# A minibinder against a RimI-like acetylase from Conexibacter

A tryptophan on a surface loop was the landmark of this site on the ribosomal protein S18 acetylase RimI-like enzyme from Conexibacter. Every structure here was modelled, and every effect on binding was judged by computation rather than measured.

Target: MVGLAAGPPDSADRASPDEVSLALVDARLRARVIALAPHPFQRPWSGAPVDTLPPAERDPSQRPVAILLDGEPAGFLVLHGGVGAGRFVRPQGELLIRAFLVDASCQGRRIASRALAQLPAFVRRLDPTVTRLVLTVNVENEVALRTYDRAGFRDTGARYQRPGGGPQLVLELPI

Starting binder, 81 residues: NNLLSPEERERTAKIYKQAFKEMVEYFKKFGAVDPDFDVDAYLKEKGIEGDPEAVMAAFEKQAKKIHEKLGDDYEDFFLMQ

Backbone model:
């Protein structure tokens, strides 16, 4: 090996924490994803990965996704497609976002919005045939509606009546 | 039909009421809710304690008020599925 000259001094450090990224849940992430949880007041309608990850792992139509903050799990969602995603998506080209969660200790940092902003590119890398993301939201949840609107979701006009939870909008995001 | 039975409705309304109380108590610490706000009294006065859809709507209305006081950084608290 011909001697390589010593490199220059380290370039400016990338010490800019607070980076949100997405990754499929794998064996390396699993235990930390299982540990994510919402606040107690969120539990009645916000599933936790201890309950939502194992079914996704056993169902090929569900792709569990970790939301990472500086490489550490801070949130979770499931991309659900095909016939298993039922009434909300066509069998091909569309994915339902389910089980969307930011860990209680990480809330208040806009992690959900930043994850939604990265999701189209992530999905295109995962499956380039997907052209739409779909989600549902309670018609009275104006905070979530504004968040999804800023992420580019649009009302499809479809409605879903959730037993006990009231009417839901079905929103879509072309990607 | 996907309607809840009367028993399921009552149980669901109690669960939602408890979540509503916990949210209010949590955000009182942030100064985002009137310290005298009483969820039990509020729901009883409105006559909606046993109606899970109405309790959920009231929860979402209060969540909107909290968010308006705290700002969009706190949106993660309200993206419930």
């Amino acid at each position: 090996m011909v001697g390589l000259a010593a490199g220059p001094p380290d370039s400016a450090d990338r010490a800019s924490p607070d980076e949100v990224s997405l990754a499929l849940v794998d064996a390396r992430l699993r235990a930390r994803v299982i540990a994510l949880a919402p606040h107690p007041f969120q539990r009645p309608w916000s599933g936790a990965p201890v309950d939502t990850l194992p079914p996704a792992e056993r169902d090929p139509s569900q792709r569990p996704v970790a939301i990472l903050l500086d490489g550490e799990p801070a949130g979770f969602l499931v991309l659900h497609g095909g016939v298993g995603a039922g009434r909300f998506v066509r069998p091909q080209g569309e994915l339902l976002i389910r089980a969307f969660l930011v860990d209680a200790s990480c809330q208040g940092r806009r992690i959900a919005s930043r994850a939604l902003a990265q999701l189209p590119a992530f999905v295109r890398r995962l499956d380039p045939t997907v052209t739409r993301l779909v989600l549902t939201v309670n018609v009275e949840n104006e905070v979530a509606l504004r968040t999804y609107d800023r992420a580019g979701f649009r009302d499809t006009g479809a409605r879903y009546q959730r037993p006990g939870g009231g009417p839901q909008l079905v929103l879509e995001l072309p990607i | 039909n996907n309607l809840l039975s009367p028993e399921e409705r009552e149980r669901t309304a109690k669960i939602y009421k408890q979540a509503f109380k916990e949210m209010v108590e949590y955000f009182k610490k942030f100064g985002a809710v009137d310290p005298d706000f009483d969820v039990d009294a509020y729901l009883k006065e409105k006559g909606i304690e046993g109606d899970p859809e109405a309790v959920m709507a009231a929860f979402e209305k209060q969540a909107k008020k909290i968010h308006e006081k705290l700002g969009d950084d706190y949106e993660d608290f309200f993206l419930m599925q």

That tryptophan, the target's Trp45, lay with its Phe41 and Pro44 against the binder's first and third helices. The binder's C-terminal loop ran past the target's Gln107 to Ser113 and the helix bearing Thr147 and Arg150. Each step mutated the baseline, the best binder so far.

## Lys64Leu and Phe77Met

The way I see it, Lys64Leu with Phe77Met was a predicted gain for binding. In the third helix, Leu64 still touched the target's Glu142 but gave up the lysine's salt bridge. In the loop, Met77 kept the target's His39, Gln42 and Gln107, adding Phe41 and a backbone hydrogen bond to Gln107. A flexible side chain may have settled better there, though neither mutation was tested alone. Both entered the baseline.

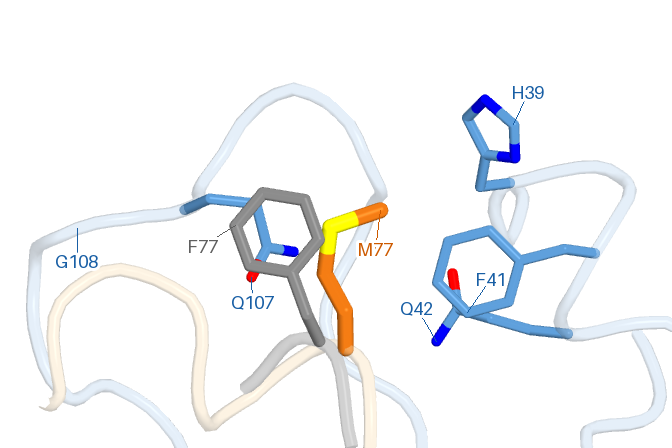
Phe77Met beside the target's His39, Phe41, Gln42 and Gln107, with the old side chain gray, the new one orange and target residues blue. Each close-up shows one of several predicted models, with close polar atoms joined by dashes; the text follows the consensus of the predictions, so the two can differ.

## Ala19Lys and Gln81Tyr

With Ala19Lys and Gln81Tyr, predicted binding deteriorated sharply against the baseline. Ala19 had nestled against the target's Phe41, Pro44 and Trp45; lysine lost the latter two and hydrogen-bonded to the Pro40 backbone. The terminal Tyr81 lay against the target's Arg162. I suspect a long, charged side chain suited the nonpolar patch poorly, but tyrosine may have shared the blame.

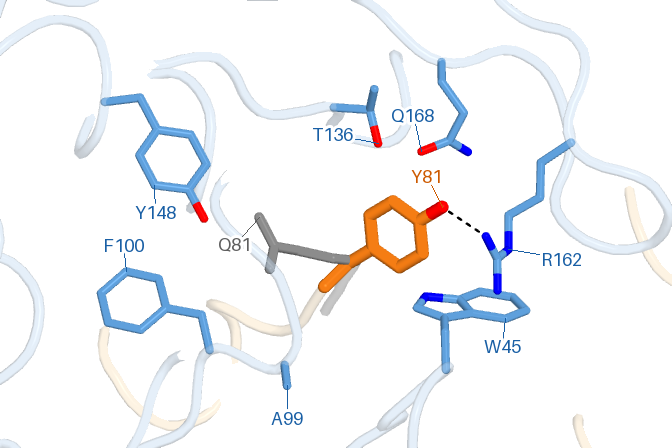
Gln81Tyr near the target's Trp45, Thr136 and Arg162.

## Asp73Asn and Asp76Pro

Asp73Asn and Asp76Pro, in the binding loop, strongly disfavored binding in the model. Asn73 moved its backbone bonding from the target's Gly108 to Arg109 and Arg110. Asp76 had hydrogen-bonded to the backbone of the target's Ile111 and Ala112, whereas proline made only a backbone bond to Gln42. A carboxylate is a natural partner for backbone amides, so its loss was the likelier cause.

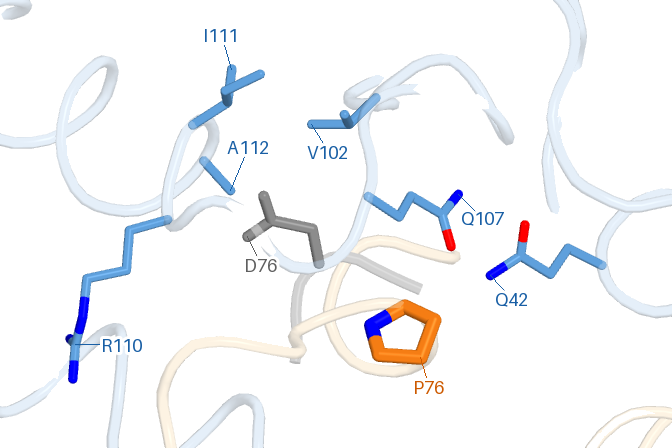
Asp76Pro with the target's Gln42, Arg110, Ile111 and Ala112.

## Ala63Asn

Ala63Asn rendered the binder less potent, by prediction. Both side chains only grazed the target's Val143, so direct contacts did not explain it. Asparagine favors helices less than alanine does and may have unsettled the third helix.

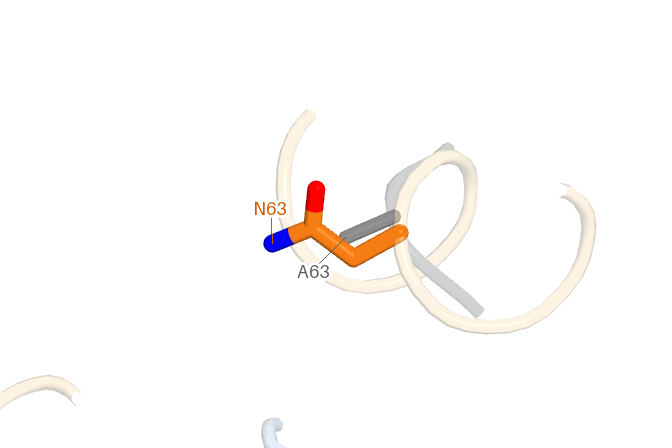
Ala63Asn, with no target residue near enough to draw.

## Tyr16Trp and Glu75Ile

In the Tyr16Trp and Glu75Ile variant, the modelled interaction was greatly weakened. Trp16 stayed against the target's Pro44 and Trp45, trading a hydrogen bond to Trp45 for one to the Gly164 backbone. Ile75 touched the target's Val143 and Thr147 but could not replace the glutamate's hydrogen bond to Ser113 or salt bridge with Arg150. Either mutation could have hurt.

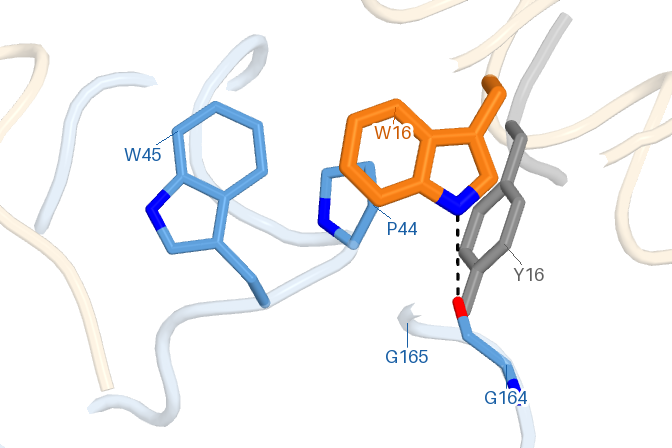
Tyr16Trp against the target's Pro44, Trp45 and Gly164.

## Leu79Phe

The Leu79Phe variant showed reduced predicted binding. The loop's Leu79 had occupied a pocket formed by the target's Phe100, Ala112 and Tyr148. Phenylalanine kept these and reached Ala144 and Thr147, yet the extra contact did not pay, perhaps because the ring was the wrong shape.

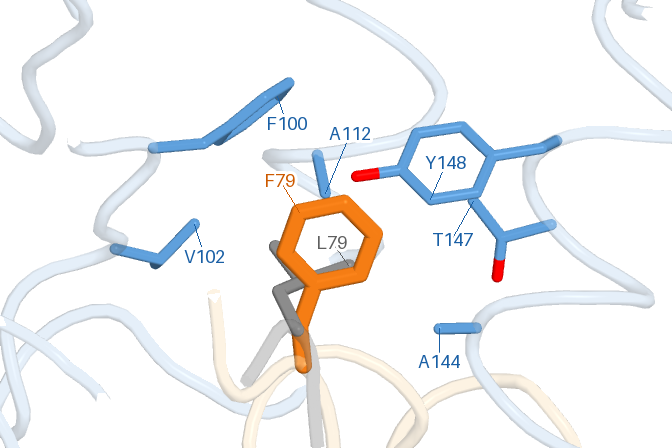
Leu79Phe among the target's Phe100, Ala112, Thr147 and Tyr148.

## Met23Asp and Gln81Arg

As I read the prediction, Met23Asp with Gln81Arg was a non-event for binding. Asp23, in the first helix, still touched the target's Phe41, while Arg81 exchanged a backbone bond to the target's Arg162 for contact with Trp45. Both positions seemed tolerant, unless the effects cancelled. The baseline stood.

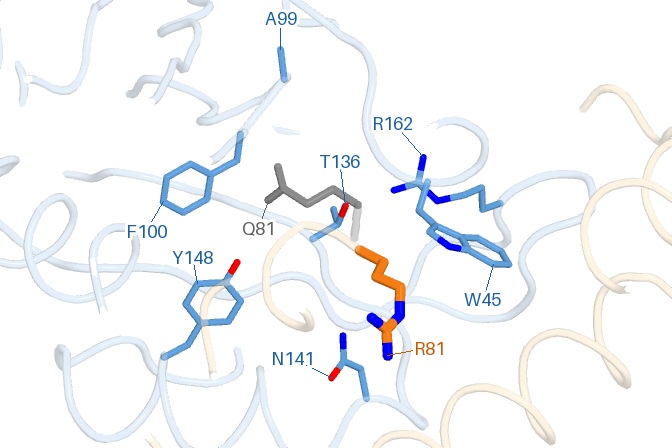
Gln81Arg near the target's Trp45 and Arg162.

## Leu79Asn

With Leu79Asn, computed binding fell below the baseline. Asparagine hydrogen-bonded to the target's Thr147 but let go of Phe100, Ala112 and Tyr148. Polar bonding apparently could not make up for leaving a hydrophobic pocket unfilled.

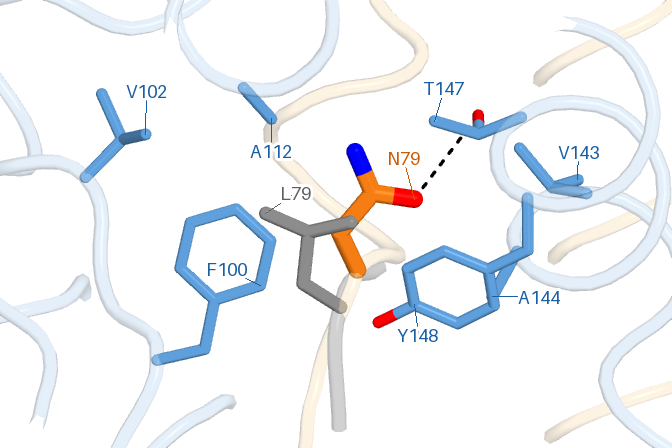
Leu79Asn with the target's Phe100, Ala112, Thr147 and Tyr148.

## Phe27Trp

Phe27Trp, in the first helix, was predicted to disfavor binding. Phenylalanine had rested on the target's Phe41, but tryptophan hardly reached it, and the binder's Glu22 and Phe59 lost it too. The larger ring probably disturbed the cluster around that residue.

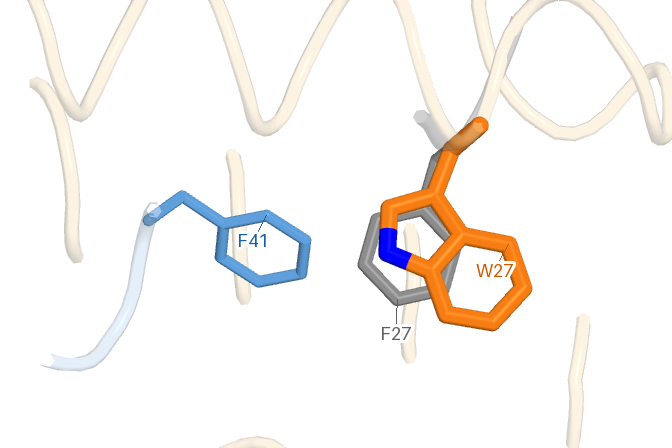
Phe27Trp beside the target's Phe41.

## Tyr16Ile and Glu22Gln

Tyr16Ile and Glu22Gln made the binder far less potent in the model. Ile16 had no stable contact where tyrosine had spanned the target's Pro44, Trp45 and Gly164. Gln22 still touched the target's Phe41 but lost Pro40 and the hydrogen bond to the Phe41 backbone. That bond had also vanished harmlessly with Met23Asp and Gln81Arg, so I suspect the missing tyrosine mattered more.

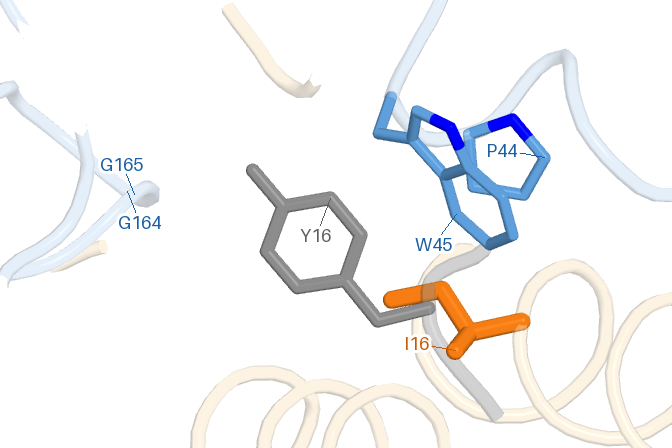
Tyr16Ile facing the target's Pro44, Trp45 and Gly164.

## Met56Trp and Gln81Glu

In the Met56Trp and Gln81Glu variant, the predicted interaction was much weaker. Trp56, in the third helix, kept the target's Trp45 and added Arg162 and Gly165. Glu81 gained a salt bridge with the target's Arg98 and a backbone bond to Trp45. These additions did not explain the loss, though a bulky indole may have crowded the interface.

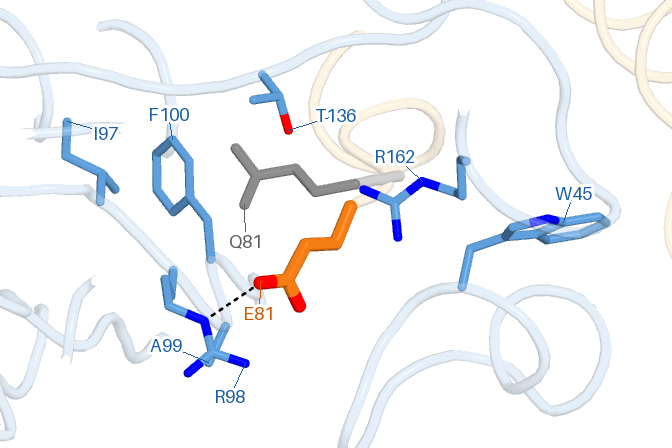
Gln81Glu near the target's Trp45, Arg98 and Arg162.

## Lys61Phe and Leu79Met

The variant with Lys61Phe and Leu79Met showed lower computed binding. Position 61 made no lasting target contact with either side chain. Met79 kept the target's Ala112 and Tyr148 and added Ala144 and Thr147, but lost Phe100. As with phenylalanine and asparagine, the pocket seemed to prefer leucine, although Phe61 may have contributed.

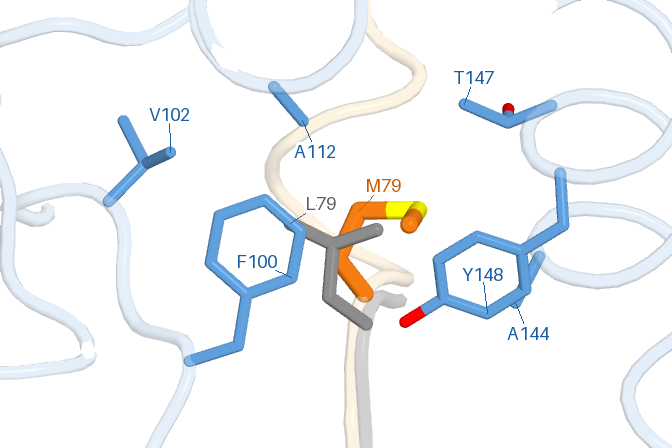
Leu79Met among the target's Phe100, Ala112, Ala144 and Tyr148.

## Glu60Phe

To my eye, Glu60Phe was a gain for predicted binding. In the third helix, glutamate had touched the target's Glu140 and Asn141; phenylalanine kept both and reached Trp45 and Asn138. It plausibly covered more of the tryptophan while removing a negative charge beside Glu140. The binder's Gln81 also gained backbone bonds to the target's Trp45 and Gln168. This became the baseline.

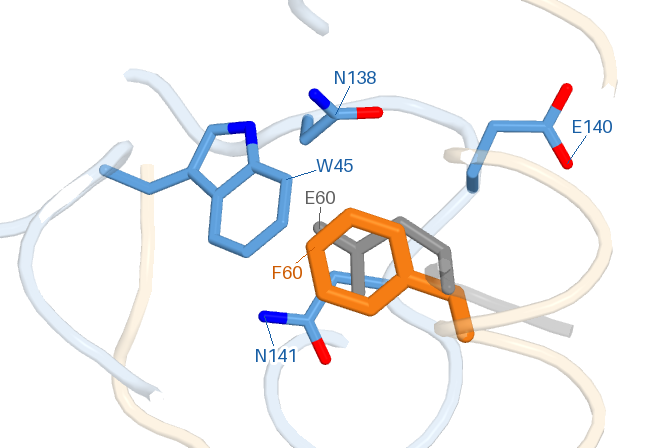
Glu60Phe with the target's Trp45, Asn138, Glu140 and Asn141.

## Met56Ala and Met77Trp

With Met56Ala and Met77Trp, modelled binding improved over the baseline. Ala56 still touched the target's Trp45, and the binder's Tyr16 now lay against the target's Gly164 and Gly165. Trp77 kept the methionine's partners and added the target's Ala104. Less bulk at one position and a broader ring at the other may both have helped, and both were carried forward.

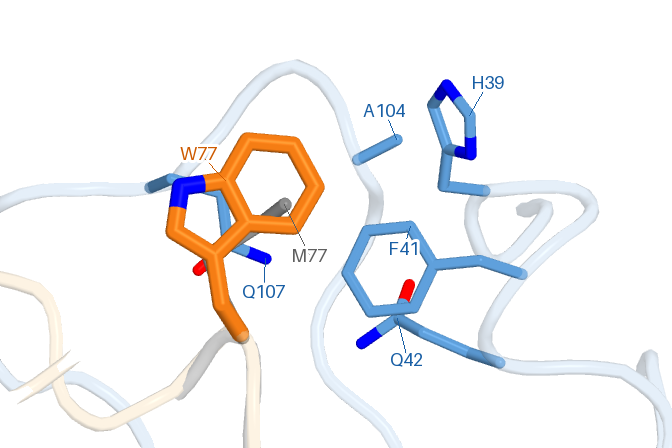
Met77Trp against the target's His39, Phe41, Ala104 and Gln107.

## Trp77Tyr

Trp77Tyr, within the binding loop, had a neutral influence on predicted binding. Tyrosine held the target's His39, Gln42 and Gln107 but lost Phe41, Ala104 and the backbone bond to Gln107. Those extras were apparently dispensable, which cautioned against crediting tryptophan alone for the previous gain. Trp77 stayed.

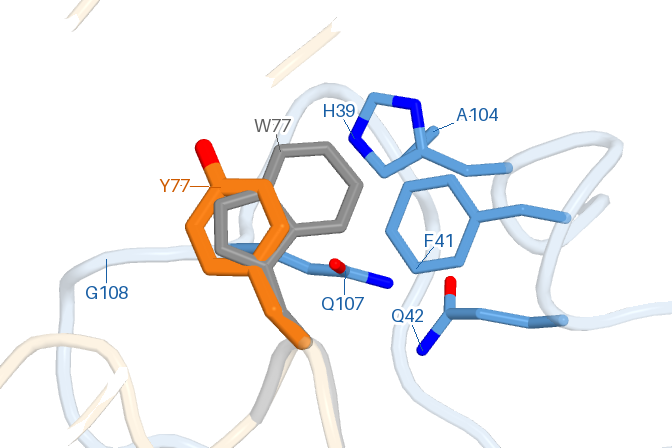
Trp77Tyr with the target's His39, Phe41, Gln42 and Gln107.

## Ala19Thr

Ala19Thr left the binder neither more nor less potent, by prediction. Threonine touched the target's Phe41 and Pro44 just as alanine had. It was presumably compact enough to fit where lysine had lost Pro44. The baseline kept alanine.

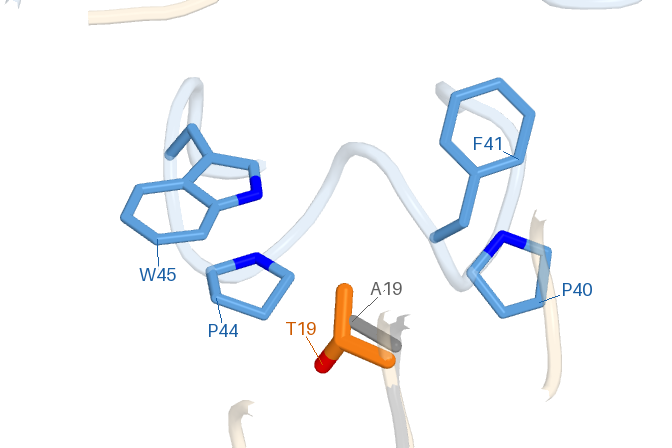
Ala19Thr against the target's Phe41 and Pro44.

## Glu68Arg

In the Glu68Arg variant, the computed interaction was weakened. Neither side chain, late in the third helix, held a target contact, so the cause was unclear. Positive charge near the target's Arg146 may have been unwelcome.

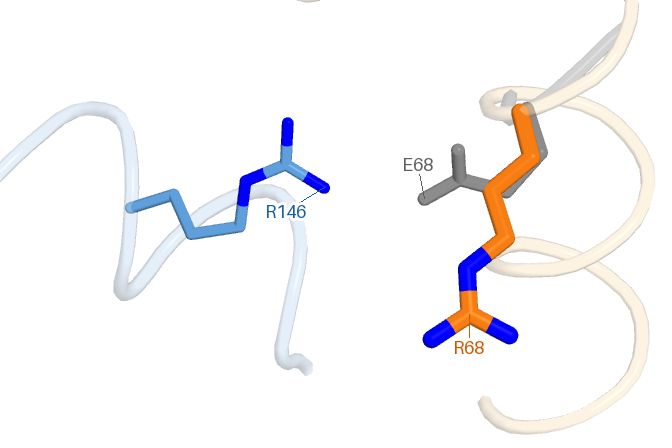
Glu68Arg near the target's Arg146.

## The final design

The best design combined Met56Ala, Glu60Phe, Lys64Leu and Phe77Trp, the last by way of methionine. Its interface was confidently modelled, and its predicted binding was far better than the starting binder's.

Final binder: NNLLSPEERERTAKIYKQAFKEMVEYFKKFGAVDPDFDVDAYLKEKGIEGDPEAVAAAFFKQALKIHEKLGDDYEDWFLMQ

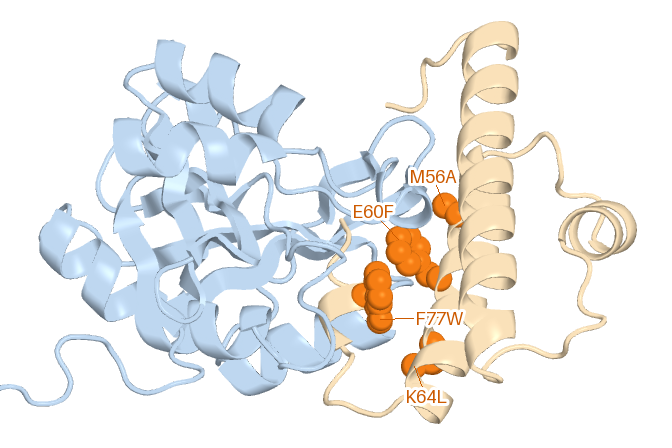
The final complex, with the target pale blue, the binder pale orange and side chains that differ from the start as orange spheres.

## What this target wanted

The predictions favored close nonpolar cover for the target's Phe41, Pro44 and Trp45. On the binder, that meant tyrosine at 16, a small residue at 19, phenylalanine at 27 and, the clearest single gain, phenylalanine at 60. Alanine at 56 and leucine at 64 were favored too, though each arrived with another mutation.

In the binder's loop, they favored Leu79 in the target's hydrophobic pocket, Asp76 against its Ile111 and Ala112 backbone, and Glu75 beside its Ser113 and Arg150, the acids being supported only by paired mutations. Position 77 accepted tryptophan or tyrosine about equally.

They argued against extra bulk at 27 and probably 56, any tested replacement of Leu79, asparagine at 63, arginine at 68 and probably lysine at 19. Added contacts alone were no guarantee of better predicted binding.